The starting design was an 85-residue minibinder that lay across two faces of its target, a DUF2750 domain-containing protein from Salinimonas. Nothing here was measured; all structures and effects were predicted.

Target sequence: MFPETITTTLSSAIVKQAASLDASQRQELFLHYVEKAGQIWMKQGRDGYVMIAPDQAEAVADFSAILPLWPHKDLVHLWAPANSQDSEPANVSLDDFCETWLPGLQKNNIGLLLFPTDEDAGVVLSADELSDSLFESDNKRG

Starting binder sequence: PRILMLYFFAGLTEEEKRENFQDLLNFFRFITGEEDVTEEEFREFLKKASKVKPKPKVKRFYNKLFEVSKKEANERFFGKYFLSN

Structure prediction before any mutation:
Amino acid sequence: MFPETITTTLSSAIVKQAASLDASQRQELFLHYVEKAGQIWMKQGRDGYVMIAPDQAEAVADFSAILPLWPHKDLVHLWAPANSQDSEPANVSLDDFCETWLPGLQKNNIGLLLFPTDEDAGVVLSADELSDSLFESDNKRG
Amino acid sequence: PRILMLYFFAGLTEEEKRENFQDLLNFFRFITGEEDVTEEEFREFLKKASKVKPKPKVKRFYNKLFEVSKKEANERFFGKYFLSN
Repeated sequence: MFPETITTTLSSAIVKQAASLDASQRQELFLHYVEKAGQIWMKQGRDGYVMIAPDQAEAVADFSAILPLWPHKDLVHLWAPANSQDSEPANVSLDDFCETWLPGLQKNNIGLLLFPTDEDAGVVLSADELSDSLFESDNKRG
Repeated sequence: PRILMLYFFAGLTEEEKRENFQDLLNFFRFITGEEDVTEEEFREFLKKASKVKPKPKVKRFYNKLFEVSKKEANERFFGKYFLSN
């Protein structure tokens, strides 16, 4: 039996190794981790949730905005662009995220950036794509 | 998820493996769901992972950030209207 506290803090070795993965591997880690942890993490600044305006040079120009997500609070700091002053991790339960957030995010054409780091932007999915991926991960066992 | 864990544990030094062994094992069990994996089995897994090389990553920078209050997100943003500054 694992103590519940093994998911509250990640050692620096685990954080380093998570950061070393490429974008598709970080997507896979995100999905497996959040399925078991039951929570999704975001970055919250002084005035609310930090979001990314779509960049025309990026392959995400069709979204109205991008919401970055992480699988654990200790991984959020791996992405700290200069204009994200005083930000802190903030969480939502996976159930609340899937039931309340994903439908609204899809309706408002907001994309999800999975597990970004300062070295690599990561995979962007629509809310429907992320919802499908979360459902597949949960039911893969068959 | 075992294939993912091979890449995840690639590049750890012997010192990091020794100093963090229990945390690494707990993380492995958590991600894979293989709660019954023994310490010896995990040591063998770490040997396999040491032969794996991570791929290089492409640098990417984001241009512009903005914030949406929790109240606005909960009441208006994610189903009612579009927020921007």

The binder's first two helices set Leu4, Phe8, Phe27, Phe30 and Ile31 against a helical face containing target Ile14, Leu29 and Tyr33. On the other face, binder Lys64, Phe66 and Val68 paired backbone to backbone with target Ala53, Met51 and Tyr49. The loop leading into this strand passed target Glu119, while binder Phe77 and Phe78, in the fourth helix, covered a patch around target Trp101 and Ile110. This design was the first baseline, and all replacements were made in the binder.

Applied to the baseline, Asp23Glu was predicted to strongly disfavor binding. Binder Asp23, in the second helix, had only grazed target Ser11 and Ile14. With the longer acid the binder could not be placed reliably, leaving no contacts to explain the loss.

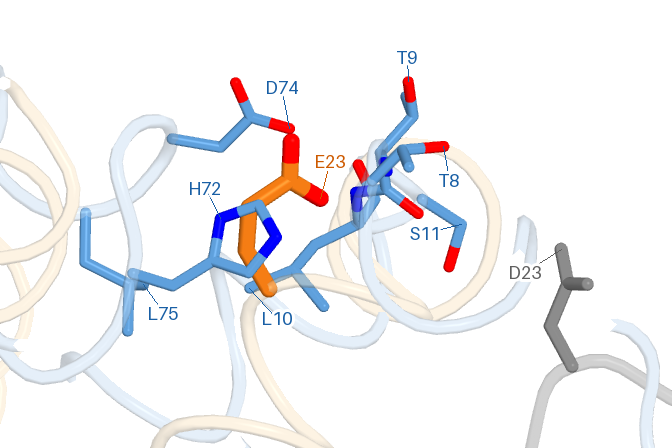
Asp23Glu laid onto the earlier pose near target Thr9, Leu10 and Ser11, with the old side chain gray, the new one orange and target residues blue. In every panel, a dashed line is a polar contact in that particular model; a bond that most other predictions lack is treated as absent in the text.

Our model suggested that Tyr7Phe with Glu67Lys did not appreciably affect recognition of the target. Either ring at binder position 7 rested on target Gln25. In the strand, lysine removed a like-charge pairing with target Asp47 but gave up glutamate's hydrogen bonds to the backbone of target Arg46, Asp47 and Gly48, so the effects may have cancelled. Neither replacement was kept.

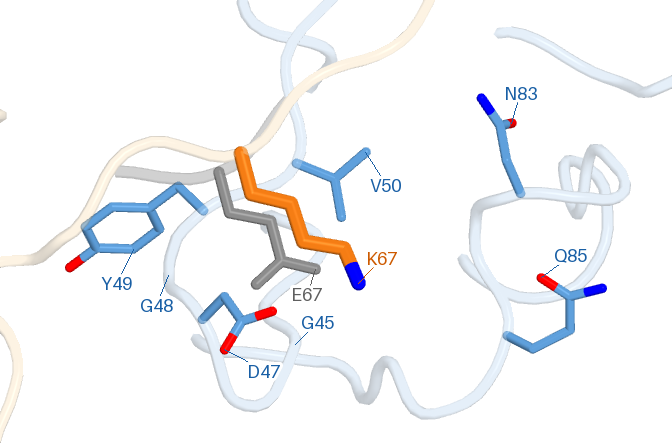
Glu67Lys beside target Gly45, Asp47, Gly48 and Val50.

Predicted affinity for the design with Tyr7Lys and Phe8Tyr went down sharply, and no dependable complex emerged. Binder Phe8 had nestled among target Ile14, Ala18, Leu21 and Leu29, where a hydroxyl might be hard to bury. Losing the neighboring ring's contact with target Gln25 could also have contributed.

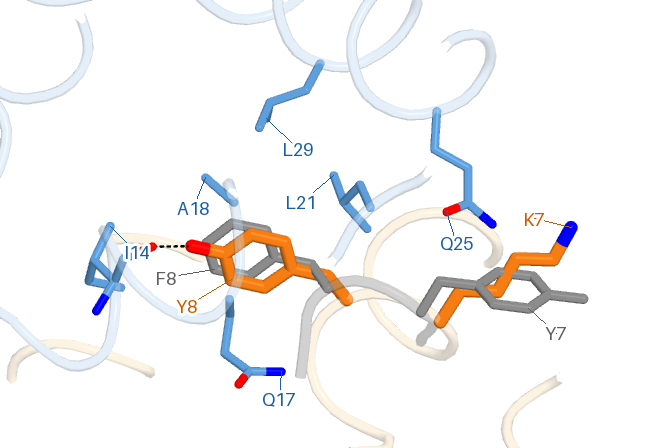
Tyr7Lys and Phe8Tyr with target Ile14, Leu21, Gln25 and Leu29.

Applied together, Phe30Trp and Thr32Val disfavored binding in the model. The larger ring in the second helix kept target Tyr33 and Lys36 but traded target Thr7 and Ala37 for Thr5 and Ile6, perhaps a poorer fit. Binder position 32 made no lasting contact either way, although valine could have affected the helix itself.

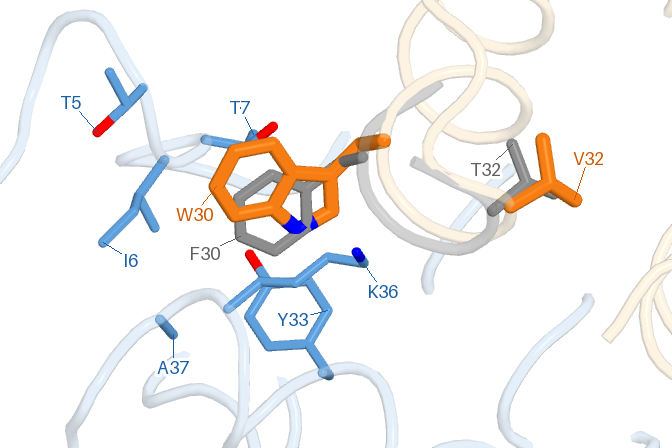
Phe30Trp and Thr32Val with target Thr5, Ile6, Tyr33 and Lys36.

Our model suggested that Leu65Tyr with Phe82Tyr enhanced recognition of the target. In the strand, binder Tyr65 stayed on target Val50 and Pro81 and reached Ala82, while leaving target Ile52, Trp79 and Asn83. Binder Phe82 had lacked a stable partner, whereas tyrosine hydrogen-bonded to target Asp96 and lay against target Thr100 and Trp101. A ring with a polar tip plausibly suited these mixed surfaces, though the two contributions were not separated. This design became the baseline.

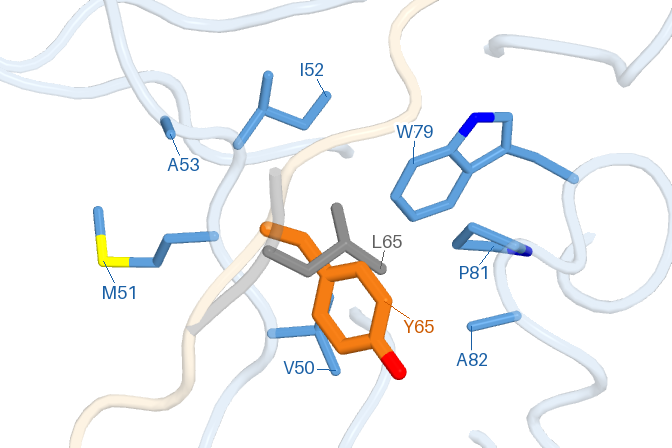
Leu65Tyr among target Val50, Ile52, Trp79, Pro81 and Ala82.

Predicted affinity for the Phe61His variant went up. In the loop before the strand, phenylalanine had simply leaned on target Asp118; histidine hydrogen-bonded to that residue's backbone and rested on target Glu119. Binder Arg60 also gained a salt bridge to target Asp120 and hydrogen bonds to the backbone of target Glu119 and Gly122. A polar ring apparently seated the loop better on this acidic stretch, and His61 joined the baseline.

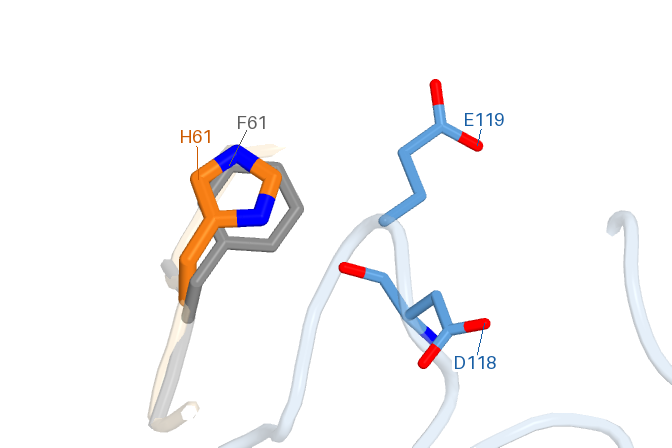
Phe61His next to target Asp118 and Glu119.

Applied to this baseline, Tyr82Met was predicted to be about binding-neutral. Binder Tyr82 only brushed target Trp101 in this complex, and methionine found no steady partner. This hinted that the earlier Tyr82 contacts were dispensable, but the baseline kept the tyrosine.

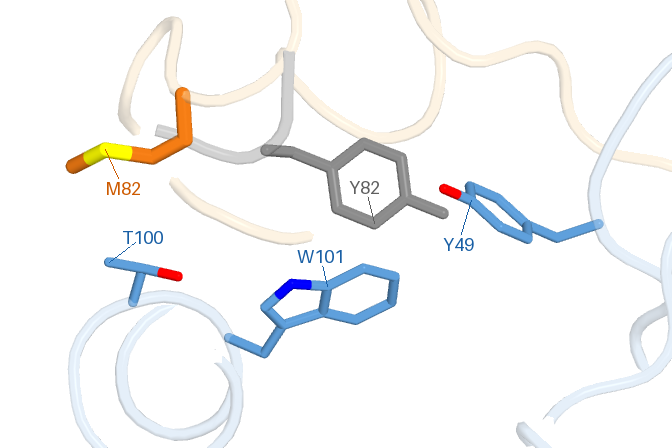
Tyr82Met near target Tyr49, Thr100 and Trp101.

Our model suggested that Glu67Arg with Val68Thr hindered recognition. Arginine left the target turn around Asp47 for target Val50 and the backbone of Asn83. Threonine preserved the strand pairing with target Tyr49 but lost valine's nonpolar contact with target Met51. Either change could have been costly, and binder Arg60 also lost its salt bridge.

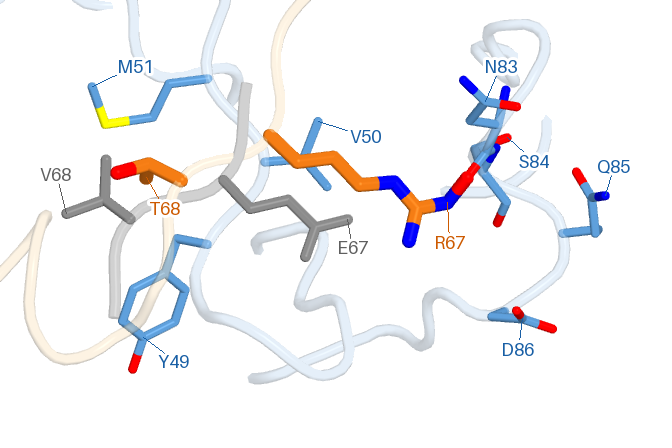
Glu67Arg and Val68Thr with target Tyr49, Val50, Met51 and Asn83.

Predicted affinity for the design with Leu4Tyr and Leu12Ile fell steeply. Binder Tyr4 retained target Gln25, Glu28 and Leu29 and added a hydrogen bond to target His32, while binder Ile12 still touched target Gln17. These local contacts did not explain the drop. Losses elsewhere may have mattered, including binder Pro1 against target His32 and the backbone hydrogen bond from binder Phe30 to target Lys36.

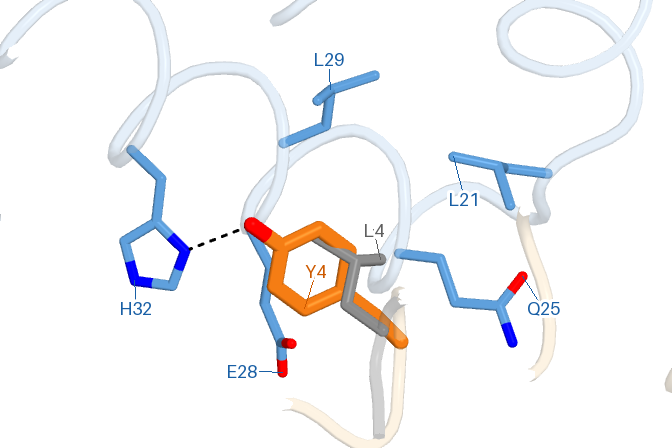
Leu4Tyr against target Gln25, Glu28, Leu29 and His32.

Applied to the baseline, Val68Ala disfavored modelled binding. Valine had rested on target Met51 while its backbone paired with target Tyr49. With alanine the binder shifted, and this residue merely skimmed target Ile52. Valine's branched, strand-favoring side chain probably helped hold the pairing in place.

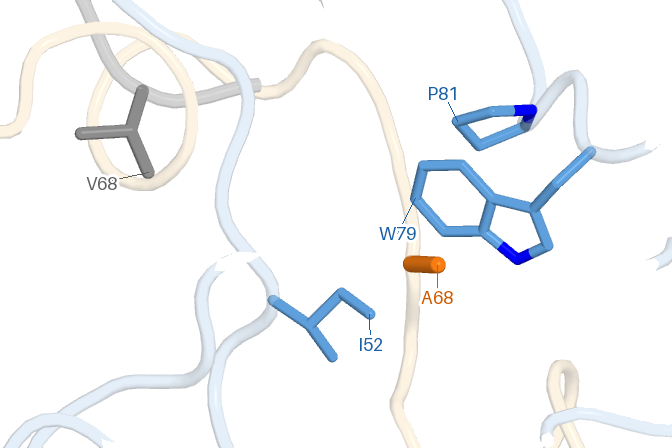
Val68Ala near target Ile52, Trp79 and Pro81, with the old binder laid onto the new pose.

Our model suggested that Asp23Glu with Phe77Ile enhanced recognition. Binder Glu23 hydrogen-bonded to both the side chain and backbone of target Ser11 and, along with binder Leu24, met target Ile14. In the fourth helix, isoleucine kept target Ile110 and added target Gly104, losing a backbone hydrogen bond to target Asn108. Both replacements entered the baseline. Since Asp23Glu alone had fared so poorly in the starting design, any benefit from its longer reach seemed to depend on Ile77 or the replacements adopted in between.

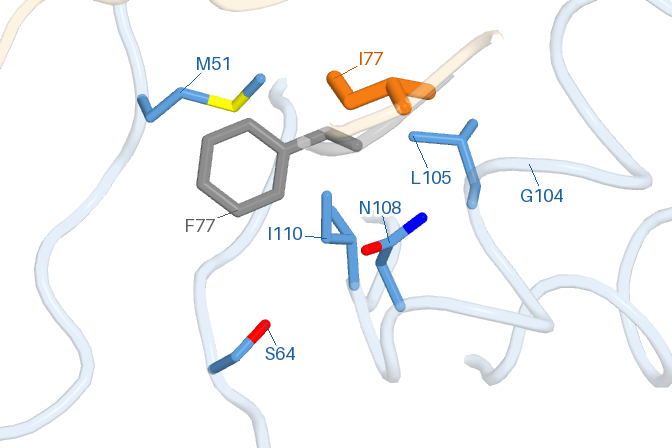
Phe77Ile among target Gly104, Leu105, Asn108 and Ile110.

Predicted affinity for the design with Tyr7Phe and Glu23Leu dropped greatly, and its placement on the target was uncertain. Leucine could not have supplied glutamate's hydrogen bonds to target Ser11. That was the likelier cause, since Tyr7Phe had been tolerated in another pairing, but it was not isolated.

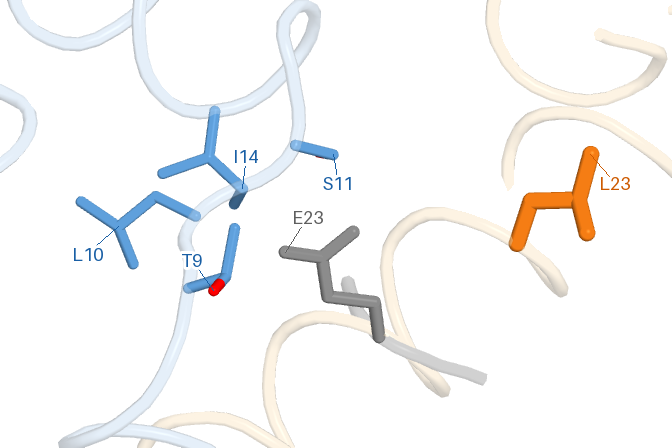
Glu23Leu laid onto the earlier pose beside target Leu10, Ser11 and Ile14.

Applied together, Leu12Phe and Lys64Ser were predicted to disfavor binding heavily. Serine kept the backbone pairing with target Ala53 but lost lysine's salt bridge to target Asp55 and its contacts with target Gln56. Binder Phe12 touched target Ala13 as well as Gln17, yet binder Phe8 left target Leu29 and binder Glu16 parted from target Lys16. Damage on either face could have been responsible.

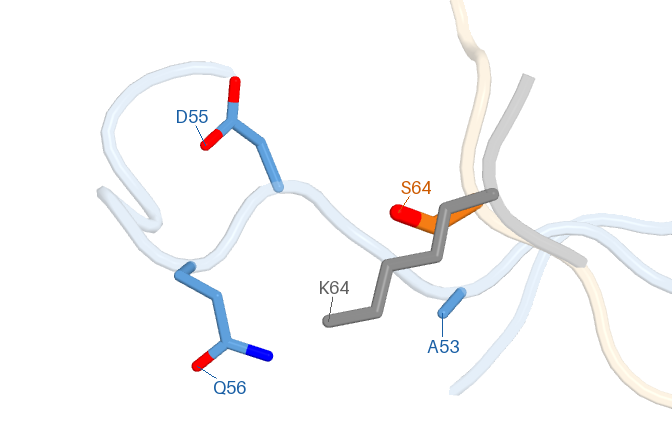
Lys64Ser with target Ala53, Asp55 and Gln56.

Our model suggested that His61Leu severely hindered recognition. Leucine had no side-chain donor for the backbone of target Asp118 and made only glancing contact, while binder Arg60 lost its salt bridge to target Asp120. Histidine had thus outperformed both phenylalanine and leucine, consistent with a preference for hydrogen bonding here.

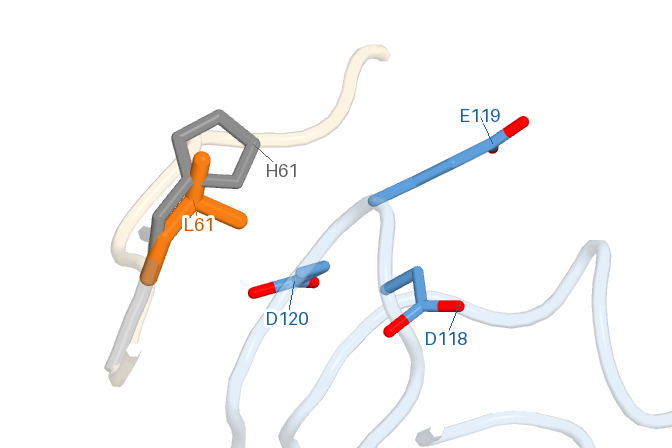
His61Leu beside target Asp118, Glu119 and Asp120.

Predicted affinity for the design with Phe27Met and Phe66Leu went far down. In the second helix, methionine still reached target Ile14 and Tyr33 but no longer Ile6 or Leu29. In the strand, leucine stayed paired with target Met51 but fell short of target Ala65. Each ring had covered more nonpolar surface than its replacement, so either loss could have driven the result.

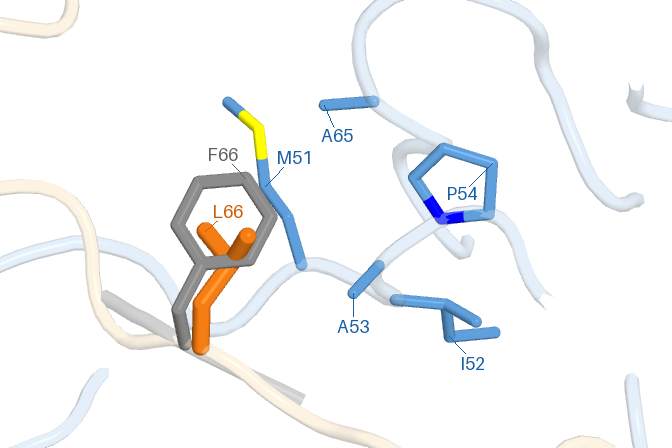
Phe66Leu among target Met51, Ala53 and Ala65.

Applied to the baseline, Glu16Lys strongly disfavored computed binding. Binder Glu16, in the second helix, had formed a salt bridge with target Lys16, and the new lysine made no sustained contact. Charge reversal probably loosened the helix's hold, as binder Leu24 and Phe30 also lost target Ile14 and Phe2, respectively.

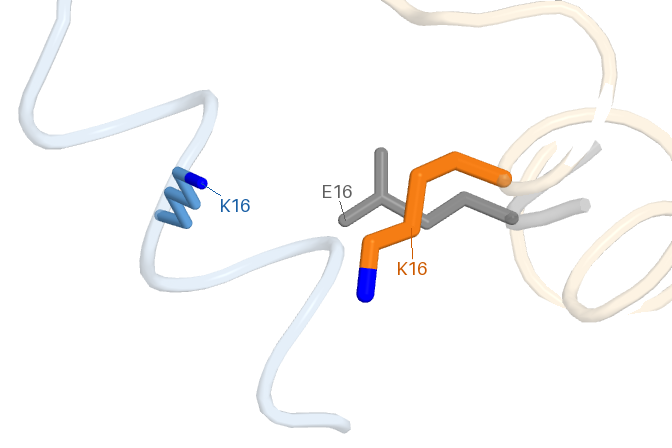
The binder's Glu16Lys replacement opposite target Lys16.

Our model suggested that Phe9Asp greatly hindered recognition, and it gave no trustworthy pose. Binder Phe9 had scarcely reached target Gln17, so direct contacts explained little. Exchanging a large nonpolar ring for a short acid may have unsettled the first helix or its packing within the binder.

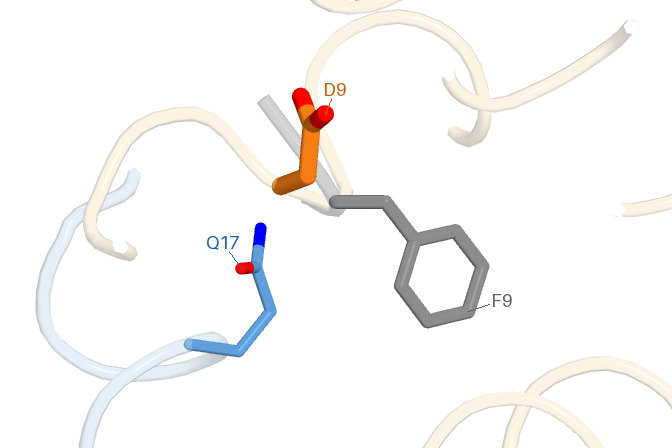
Phe9Asp near target Gln17.

Predicted affinity for the design with Val58His and Arg60Tyr fell sharply. Binder position 58 stayed at the fringe of target Glu119 and Asp120 with either side chain. Binder Tyr60 kept the backbone pairing with target Ala121 and reached target Gln56 and Ala57, but gave up arginine's salt bridge to target Asp120 and its pairing with Glu119. Losing a positive charge beside this acidic loop was a plausible cause, though His58 could have shared in it.

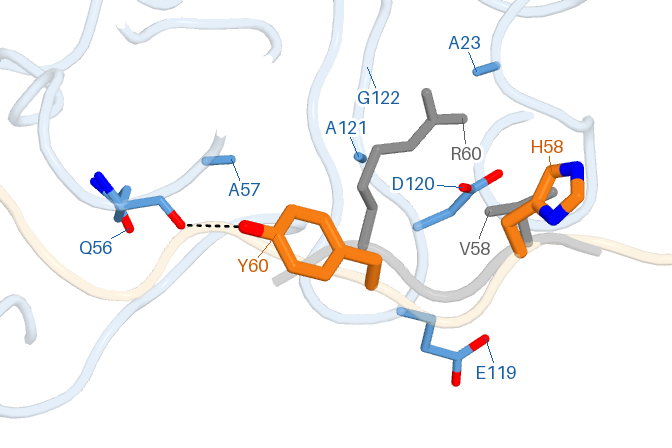
Val58His and Arg60Tyr with target Gln56, Ala57, Glu119, Asp120 and Ala121.

The best design overall carried Asp23Glu, Phe61His, Leu65Tyr, Phe77Ile and Phe82Tyr. It was predicted to bind far better than the starting design, and its interface was modelled with confidence.

Final binder sequence: PRILMLYFFAGLTEEEKRENFQELLNFFRFITGEEDVTEEEFREFLKKASKVKPKPKVKRHYNKYFEVSKKEANERIFGKYYLSN

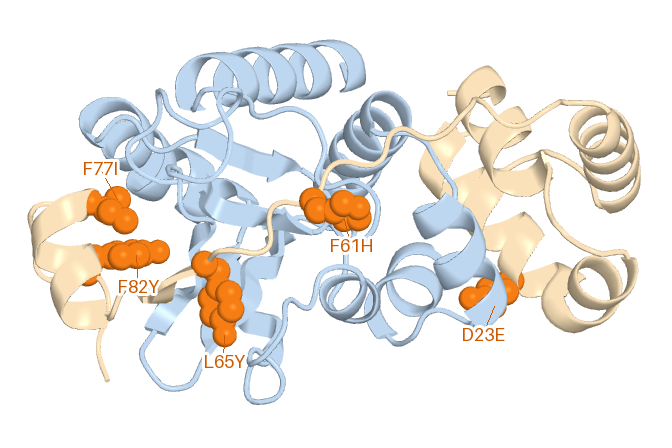
The whole final complex, with the target pale blue, the binder pale orange and the side chains that differ from the start as orange spheres.

On the target's helical face, the predictions favored nonpolar side chains of the original shapes, with leucine at binder position 4 and phenylalanine at 8, 27 and 30, although each was tested only alongside another replacement. Around them, they favored binder Glu16 opposite target Lys16 and, in the later background with Ile77, binder Glu23 reaching target Ser11.

On the other face, they favored a paired strand with binder Phe66 and Val68 covering target Met51 and binder Tyr65 against target Val50 and Pro81. The preceding loop did best with basic or hydrogen-bonding side chains facing the target's acids: binder Arg60 at target Asp120, binder His61 at target Asp118 and binder Lys64 at target Asp55. Nonpolar binder Ile77 and Phe78 covered the patch around target Trp101 and Ile110, while binder position 82 tolerated methionine. The predictions argued against reversing the charge at binder position 16, making 61 nonpolar, shrinking 68 or putting an acid at 9, even though that last position hardly met the target.